Biochemist: The target is the ParE toxin of the parDE type II toxin-antitoxin system from Spirochaetaceae: MNYGLEIHYAVGDDLENGRLSYEQLRQGLGDELFAEVYSTMTRLQDNPLLFQKRYGEFRIVVTKRFQYKIVYRVEEEKVYVIAVSHPRQHPTAWMERIE

The starting antibody Fv, numbered sequentially along each chain, is: VH: QVQLVQSGAEVKKPGSSVKVSCKTSGGSIRRSLINWVRQAPGQGPEWMGRVYLNSGKPNYAQKFQGRITITADKSTSTAYMELSSLTSEDTAIYYCARAEGGFSGKVIEYWGQGTLVTVSS VL: QSVLTQPPSASGTPGQRVTISCSGSSSNTGNTFFNWYQHLPGTAPKLLMSSNDNRASGVPARFSGSKSGTSASLAISGLRSEDEADYYCASTGIFSVGWVFGGGTKLTVL

Modelled complex:
């Protein structure tokens, strides 16, 4: 790991409905969602510039299994995750969180 | 510099409610998360809940769900915590706290002075 | 249920190194971050360490923190009489909105 990781305080809320919905389908499935999102974030820490910028300084990576979008930017050797959204969310809903 | 100023000490009877205020200033107020933490005599601190000042959206610890209401007035940069159905076990110092920068929410850094709430018959 | 267990007391003499442990049994829902607080009677808690090992601004370098699995440790080297205080660990998960605090350790400097 070469980059720090900072996660916007609303990301837990972003994931909460997904976690609950998956737990209703099967016990432990919400934990699997969290584990995949976290694993994807740790991969970003190793090579955060791999994905191209999409909106200004922000980049988007999609998790492999659950297809959640991780919106982040890179600054001063840190990855700043601003949002983690369900694939059917409005694509720019997270922009209200910018500064 | 970030500051949090709380309302004064209160003495309450069992079964009543208490409402503690927390006015914050300095730093990035717009995106401030105000946490509420209490500490009873001889015990460690206990997280009760939080509120995002800008939206007024709260989150509550499971233990207090049903007895706690946390609100915000962003025009005065003030958060409020109300705890109902008080018992002697609710006697504690109640703190509000926030972090500078507001991004991670994984740091509770700046604390108010504390509000002593005493519940006695 | 998450619980953070600390020894209720610790002691050392000036100049010694003291370590305070914090043992947790958190869920498997992600990584856990630990903070440490110094608490003097009659004052608000003071942040010493955040994110396991990140020292807060103005905190002397003789304070350090570490994490191993679900447990954390605070080390104080070059112990001084002004370090006599209560010390609390706190933890949160990477996606959690809440916090768990330990019961505290009263440090006595002999």

Structural biologist: Every structure and outcome here is a model's prediction, with no experimental test behind it.

Biochemist: Round one is L:Ile94→Met + L:Phe95→Asp, in the light chain's CDR-L3. What happens?

Structural biologist: Predicted binding is sharply reduced, and no reliable pose emerges. Originally, L:Ile94 touches the target's Ile7 and Tyr38, while L:Phe95 lies against a helical patch of target residues: Val11, Leu15, Phe34, Val37, Tyr38 and Met41. Burying aspartate's charge on that greasy surface is probably costly, though methionine may contribute.

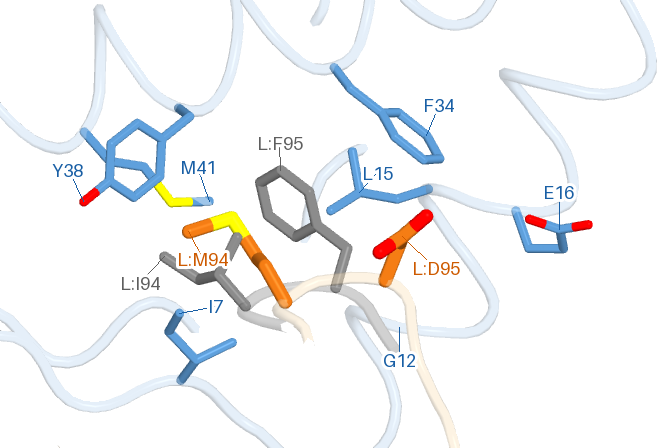
L:Ile94→Met + L:Phe95→Asp near target Ile7, Leu15, Phe34 and Tyr38, with old side chains gray, new ones orange and target residues blue. Here and below, any dashes link polar atoms that lie close in one sampled model; a bond that most other predictions lack is treated as absent in the text.

Biochemist: What about H:Arg50→Phe + H:Ser104→Tyr + L:Phe95→Ile?

Structural biologist: Predicted binding is greatly reduced, with no trustworthy placement. Phenylalanine cannot keep the salt bridge from H:Arg50, in the heavy chain's CDR-H2, to target Asp13. Tyrosine adds bulk where serine grazes Glu6 and Ile7, and isoleucine lacks the broad ring of L:Phe95. Any could be responsible.

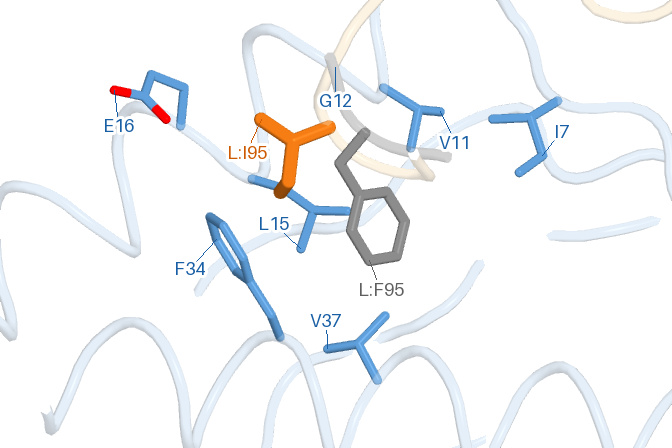
L:Phe95→Ile beside target Val11, Leu15, Phe34 and Val37.

Biochemist: And H:Gly102→Val + H:Lys106→Arg, in CDR-H3?

Structural biologist: Predicted binding is improved, making this the incumbent. Glycine only brushes target Tyr9, whereas valine rests against His8 and Tyr9 and forms a backbone-to-backbone hydrogen bond with Tyr9. Arginine just reaches Leu5 and Glu6, and H:Tyr52 gains a hydrogen bond to Glu99. Valine plausibly steadies the loop, but its share isn't isolated.

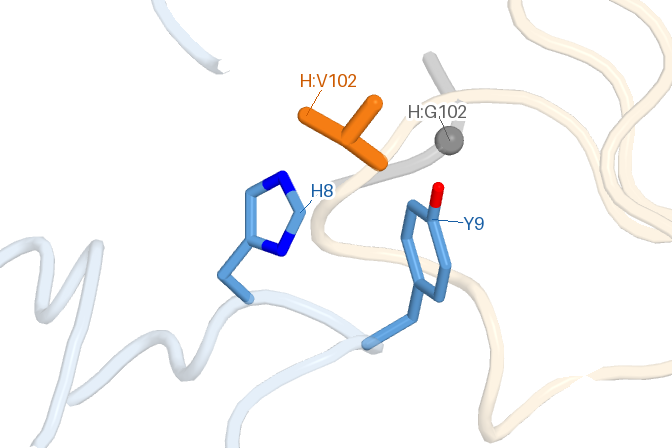
H:Gly102→Val beside target His8 and Tyr9.

Biochemist: How does H:Arg31→Asn + H:Leu33→Met + H:Phe103→Pro fare?

Structural biologist: Predicted binding is heavily reduced, and the complex becomes uncertain. In the incumbent's CDR-H1, H:Arg31 pairs with target Glu99 and H:Leu33 contacts Tyr9. H:Phe103 covers Glu6, Ile7, His8 and Tyr80, so proline may hurt by removing that ring and constraining the backbone.

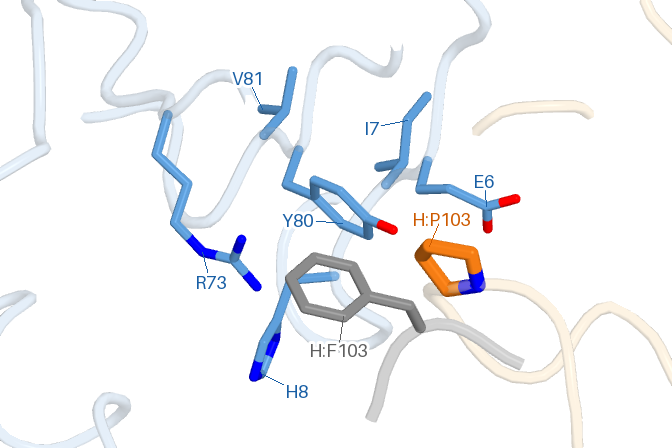
H:Phe103→Pro, laid onto the earlier design's pose, near target Glu6, Ile7, His8 and Tyr80.

Biochemist: Next is H:Arg31→Ser + H:Asn59→Asp + H:Val102→Pro.

Structural biologist: Predicted binding is reduced. Proline keeps valine's contacts, but serine trades the Glu99 salt bridge for a hydrogen bond. In CDR-H2, asparagine's hydrogen bond to target Asp13 gives way to two negative charges close together, a likely penalty. L:Asn31 also loses its hydrogen bond to Tyr38.

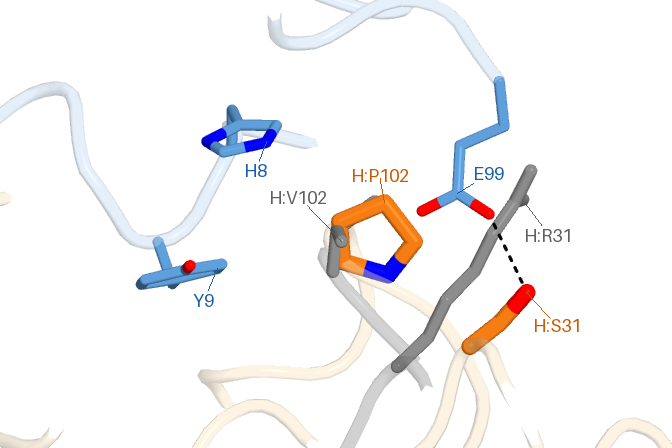
H:Val102→Pro and H:Arg31→Ser with target His8, Tyr9 and Glu99.

Biochemist: What does H:Asn59→Arg + L:Phe95→Trp do?

Structural biologist: It reduces predicted binding severely, leaving no dependable pose. Arginine could in principle complement Asp13, but is much longer than the asparagine bonded there. Tryptophan may be too large for phenylalanine's site. Their effects can't be separated.

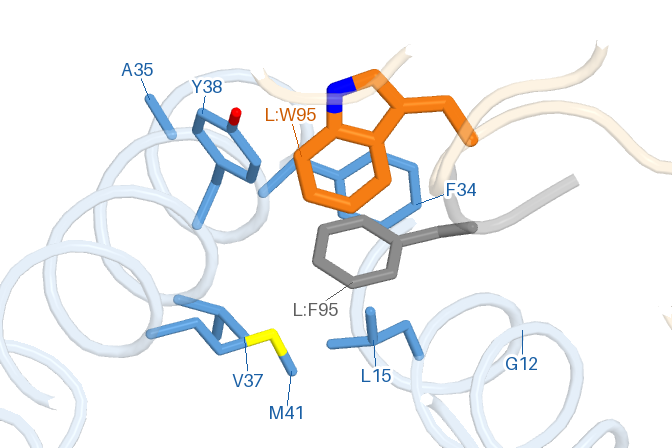
L:Phe95→Trp near target Leu15, Phe34, Tyr38 and Met41.

Biochemist: And H:Leu33→Met + H:Arg50→Lys + H:Phe103→Ser?

Structural biologist: Predicted binding is again far reduced, and the model cannot settle the complex. Lysine keeps the charge but may not reproduce arginine's bonds to both Asp13 and the Tyr9 backbone. Methionine reshapes a Tyr9 contact, and serine removes the ring against the target's strands, perhaps the larger loss.

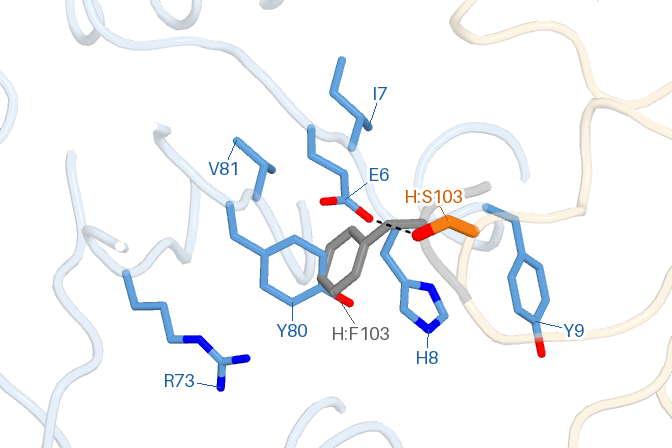
H:Phe103→Ser near target Glu6, Ile7, His8 and Tyr80.

Biochemist: Now H:Arg30→Trp + H:Leu33→Ser + L:Phe95→Leu?

Structural biologist: Predicted binding is strongly reduced, with no credible arrangement to inspect. H:Arg30 only skims Glu99, but the other substitutions shrink hydrophobic side chains that contact Tyr9 and the helical patch. Lost packing is a reasonable guess.

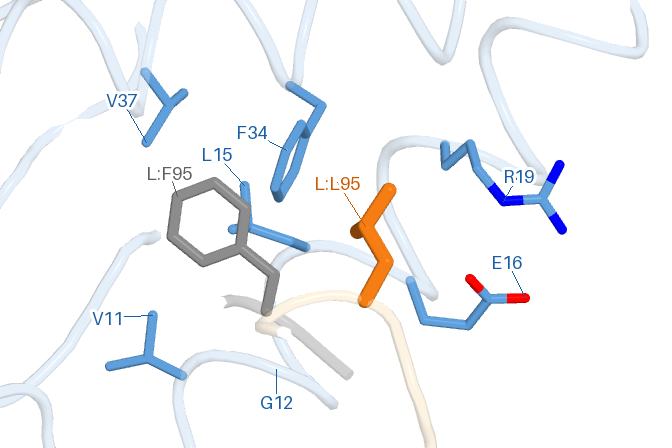
L:Phe95→Leu beside target Val11, Leu15, Phe34 and Val37.

Biochemist: What comes of H:Asn59→Lys + H:Val102→Ser + L:Phe95→Met?

Structural biologist: Predicted binding is reduced, and the pose moves. Methionine retains only Leu15 and Phe34 from the patch, lysine loses the Asp13 bond, and serine leaves His8 and Tyr9 to bond with Glu99. H:Leu33 also lets go of Tyr9. New hydrogen bonds from H:Phe103 and H:Ser104 to the target backbone apparently don't compensate.

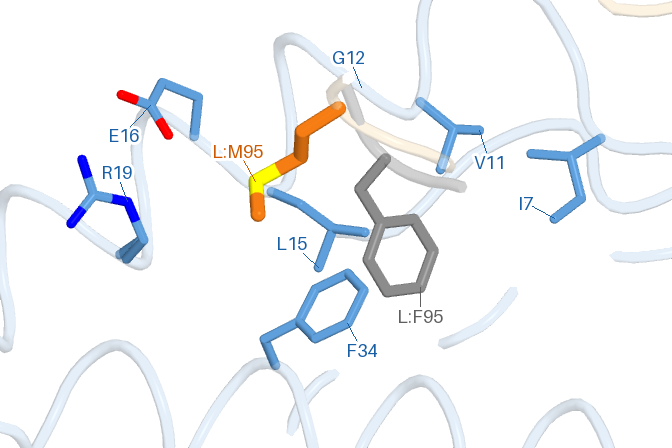
L:Phe95→Met near target Val11, Leu15 and Phe34.

Biochemist: How about H:Pro58→Thr + L:Thr29→Ile?

Structural biologist: Predicted binding is reduced. Position 58 in CDR-H2 has no persistent target contact with either residue. In CDR-L1, threonine touches target Asp31 and isoleucine doesn't, perhaps because a nonpolar group suits an acidic neighbor poorly. The contacts explain little more.

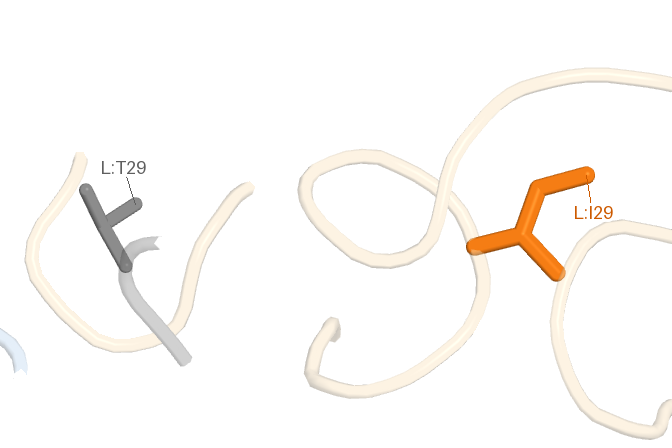
L:Thr29→Ile, with the old binder laid onto the new pose and no target residue close enough to draw.

Biochemist: And H:Pro58→Thr + L:Ile94→Trp?

Structural biologist: Predicted binding is essentially unchanged, so the incumbent stays. Tryptophan keeps Ile7 and Tyr38 and extends to Leu5, Met41 and Gln45. Threonine still sits off the target. It might offset a gain from tryptophan, or both could be neutral.

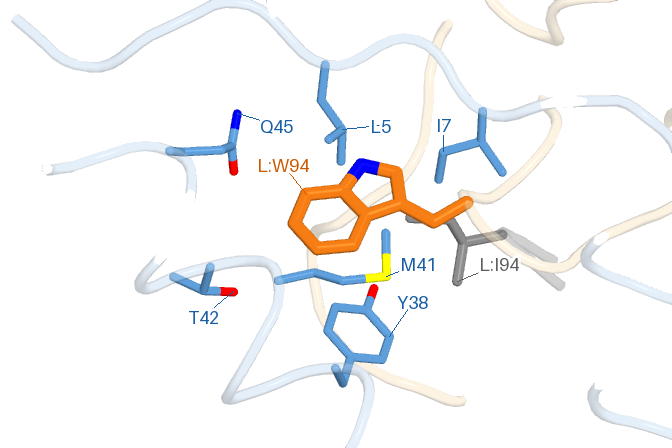
L:Ile94→Trp among target Leu5, Ile7, Tyr38, Met41 and Gln45.

Biochemist: What about H:Tyr52→Asn + H:Lys57→Pro + L:Ile94→Trp?

Structural biologist: Predicted binding is improved, and all three carry forward. Tryptophan's wide ring bridges strand residues Leu5 and Ile7 and helical Tyr38 and Met41. In CDR-H2, asparagine hydrogen-bonds to Tyr9, replacing tyrosine's packing there and its Glu99 bond. The gain comes despite losing the H:Lys57 salt bridge to Asp13 and the L:Asn31 bond to Tyr38. Since tryptophan brought no net gain last round, its partners probably matter.

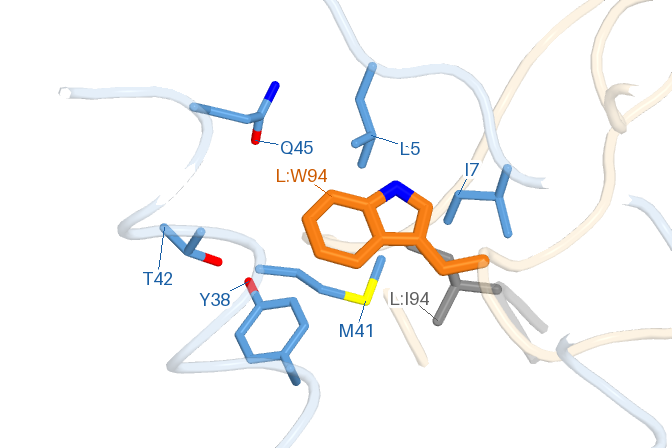
L:Ile94→Trp with target Leu5, Ile7, Tyr38 and Met41.

Biochemist: Next, H:Arg50→His + H:Phe103→Trp + L:Gly30→Leu?

Structural biologist: Predicted binding is reduced by a wide margin. The shorter histidine loses arginine's hold on Tyr9 and Asp13, and the new tryptophan drops Glu6 and Ile82. Leucine meets Tyr38, but L:Asn31 loses that contact and L:Trp94 leaves Leu5 and Met41. Added bulk may be displacing established contacts.

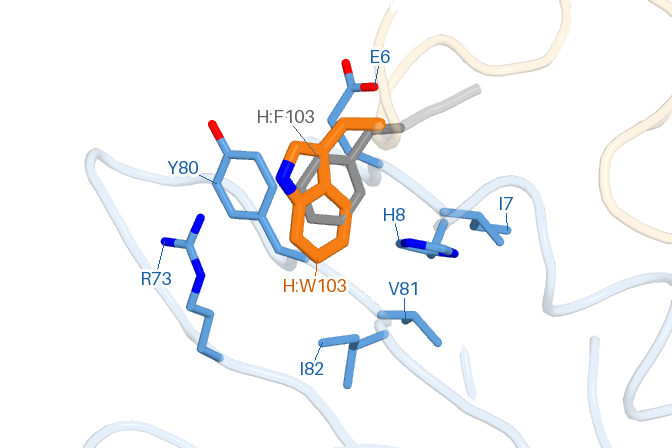
H:Phe103→Trp near target Ile7, His8, Tyr80 and Ile82.

Biochemist: And H:Arg31→Lys + L:Phe95→Pro?

Structural biologist: Here predicted binding is reduced. Proline touches only Phe34. L:Trp94 moves toward Leu15, Phe34 and Val37, seemingly filling part of the gap, but abandons Leu5. Lysine exchanges the Glu99 contact for hydrogen bonds with Tyr9 and Glu96, while H:Arg50 loses its Tyr9 bond.

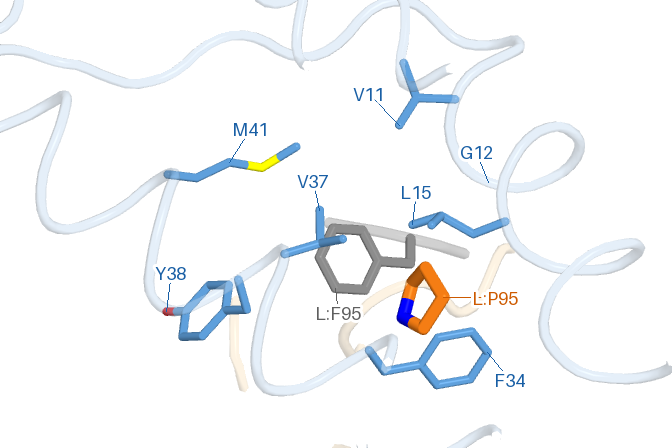
L:Phe95→Pro near target Leu15, Phe34, Val37 and Tyr38.

Biochemist: What follows from H:Gly101→Ala + H:Ser104→Val + L:Thr92→Val?

Structural biologist: Improved predicted binding, and a new incumbent. H:Val104 keeps the backbone pairing with Ile7 and swaps serine's additional hydrogen bond for packing against Ile7 and Tyr9. Valine favors extended backbones, which may suit lying alongside a strand. H:Arg106 gains a salt bridge to Glu6, although contacts from H:Arg31 to Glu99, H:Arg50 to the Tyr9 backbone and H:Phe103 to Ile82 lapse. H:Ala101 and L:Val92 stay off the target but could help shape their loops.

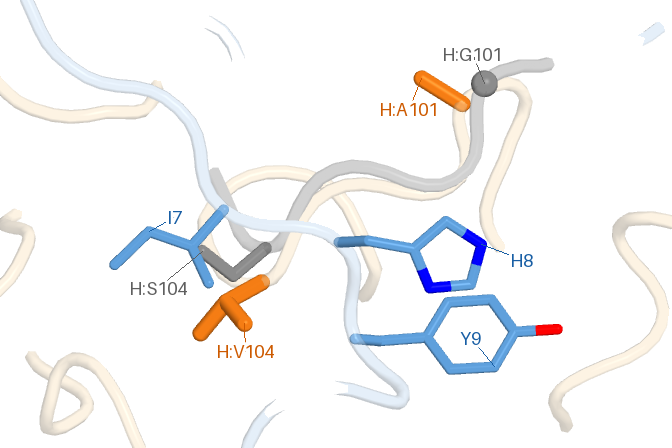
H:Ser104→Val and H:Gly101→Ala with target Ile7, His8 and Tyr9.

Biochemist: How does H:Asn52→Tyr + H:Val102→Gly + L:Trp94→Ile do?

Structural biologist: Predicted binding is drastically reduced, and the placement becomes unreliable. These reversions remove valine from His8 and Tyr9 and tryptophan from between strand and helix. H:Asn52 is by now only in light contact with Tyr9.

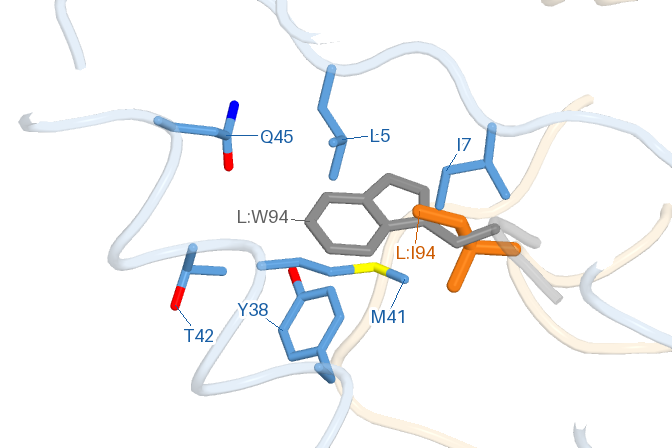
L:Trp94→Ile near target Leu5, Ile7, Tyr38 and Met41.

Biochemist: And just H:Val102→Gly + L:Trp94→Ile?

Structural biologist: Predicted binding is still greatly reduced, so the tyrosine isn't needed for a large drop. Isoleucine gives up Leu5 and Met41, and glycine keeps the Tyr9 backbone bond but loses the packing. The pose shifts and H:Val104 loses Ile7 and Tyr9. H:Arg50 and H:Asn59 regain Asp13, apparently without making up for it.

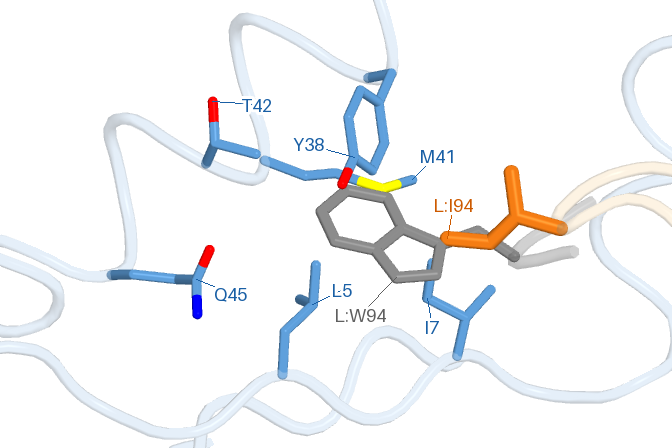
L:Trp94→Ile with target Leu5, Ile7, Tyr38 and Met41.

Biochemist: What about H:Val102→Pro + L:Trp94→Ile + L:Trp99→Met?

Structural biologist: Predicted binding is reduced, though less steeply. Isoleucine again loses Leu5 and Met41, H:Val104 stops packing against Ile7, and light-chain position 99 remains off the target. Proline preserves the His8 and Tyr9 contacts, suggesting that this packing, or a stiffer loop, softens the loss compared with glycine.

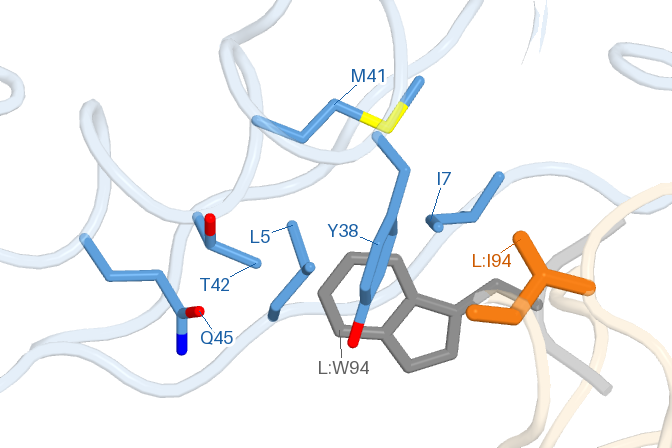
L:Trp94→Ile beside target Leu5, Ile7, Tyr38 and Met41.

Biochemist: Which design comes out best overall?

Structural biologist: The round fifteen incumbent, with a confidently modelled interface and predicted binding greatly improved over the start. It carries H:Tyr52→Asn + H:Lys57→Pro + H:Gly101→Ala + H:Gly102→Val + H:Ser104→Val + H:Lys106→Arg + L:Thr92→Val + L:Ile94→Trp.

Its sequence is: VH: QVQLVQSGAEVKKPGSSVKVSCKTSGGSIRRSLINWVRQAPGQGPEWMGRVNLNSGPPNYAQKFQGRITITADKSTSTAYMELSSLTSEDTAIYYCARAEAVFVGRVIEYWGQGTLVTVSS VL: QSVLTQPPSASGTPGQRVTISCSGSSSNTGNTFFNWYQHLPGTAPKLLMSSNDNRASGVPARFSGSKSGTSASLAISGLRSEDEADYYCASVGWFSVGWVFGGGTKLTVL

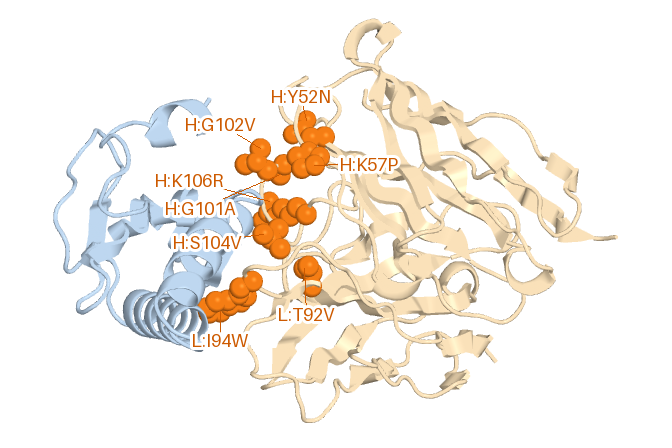
The whole final complex, with the target pale blue, the binder pale orange and side chains that differ from the start as orange spheres.

Biochemist: So what does this target want from a binder?

Structural biologist: The predictions favor covering two neighboring surfaces. Along target Leu5 to Tyr9, they favor compact hydrophobic residues that also pair backbones, H:Val102 and H:Val104, around an aromatic H:Phe103 that reaches Tyr80. H:Leu33 and H:Val107 add packing at Tyr9, and L:Phe33 at Leu5 and Ile7. Glu6 takes a salt bridge from H:Arg106, despite nearby target Lys78, and a hydrogen bond from L:Ser51.

On the helical patch, they favor aromatic rings: L:Phe95 across Leu15, Phe34 and their neighbors, and L:Trp94 linking Tyr38 and Met41 to the strand. Salt bridges to Asp13 and Glu99 appear dispensable, though every variant replacing H:Arg50 fares much worse.

The predictions argue against replacing either H:Phe103 or L:Phe95, even with tryptophan, against putting an acid near Asp13, and against restoring glycine at H:102 together with isoleucine at L:94. Since the substitutions always come in groups, these preferences for single positions remain inferences.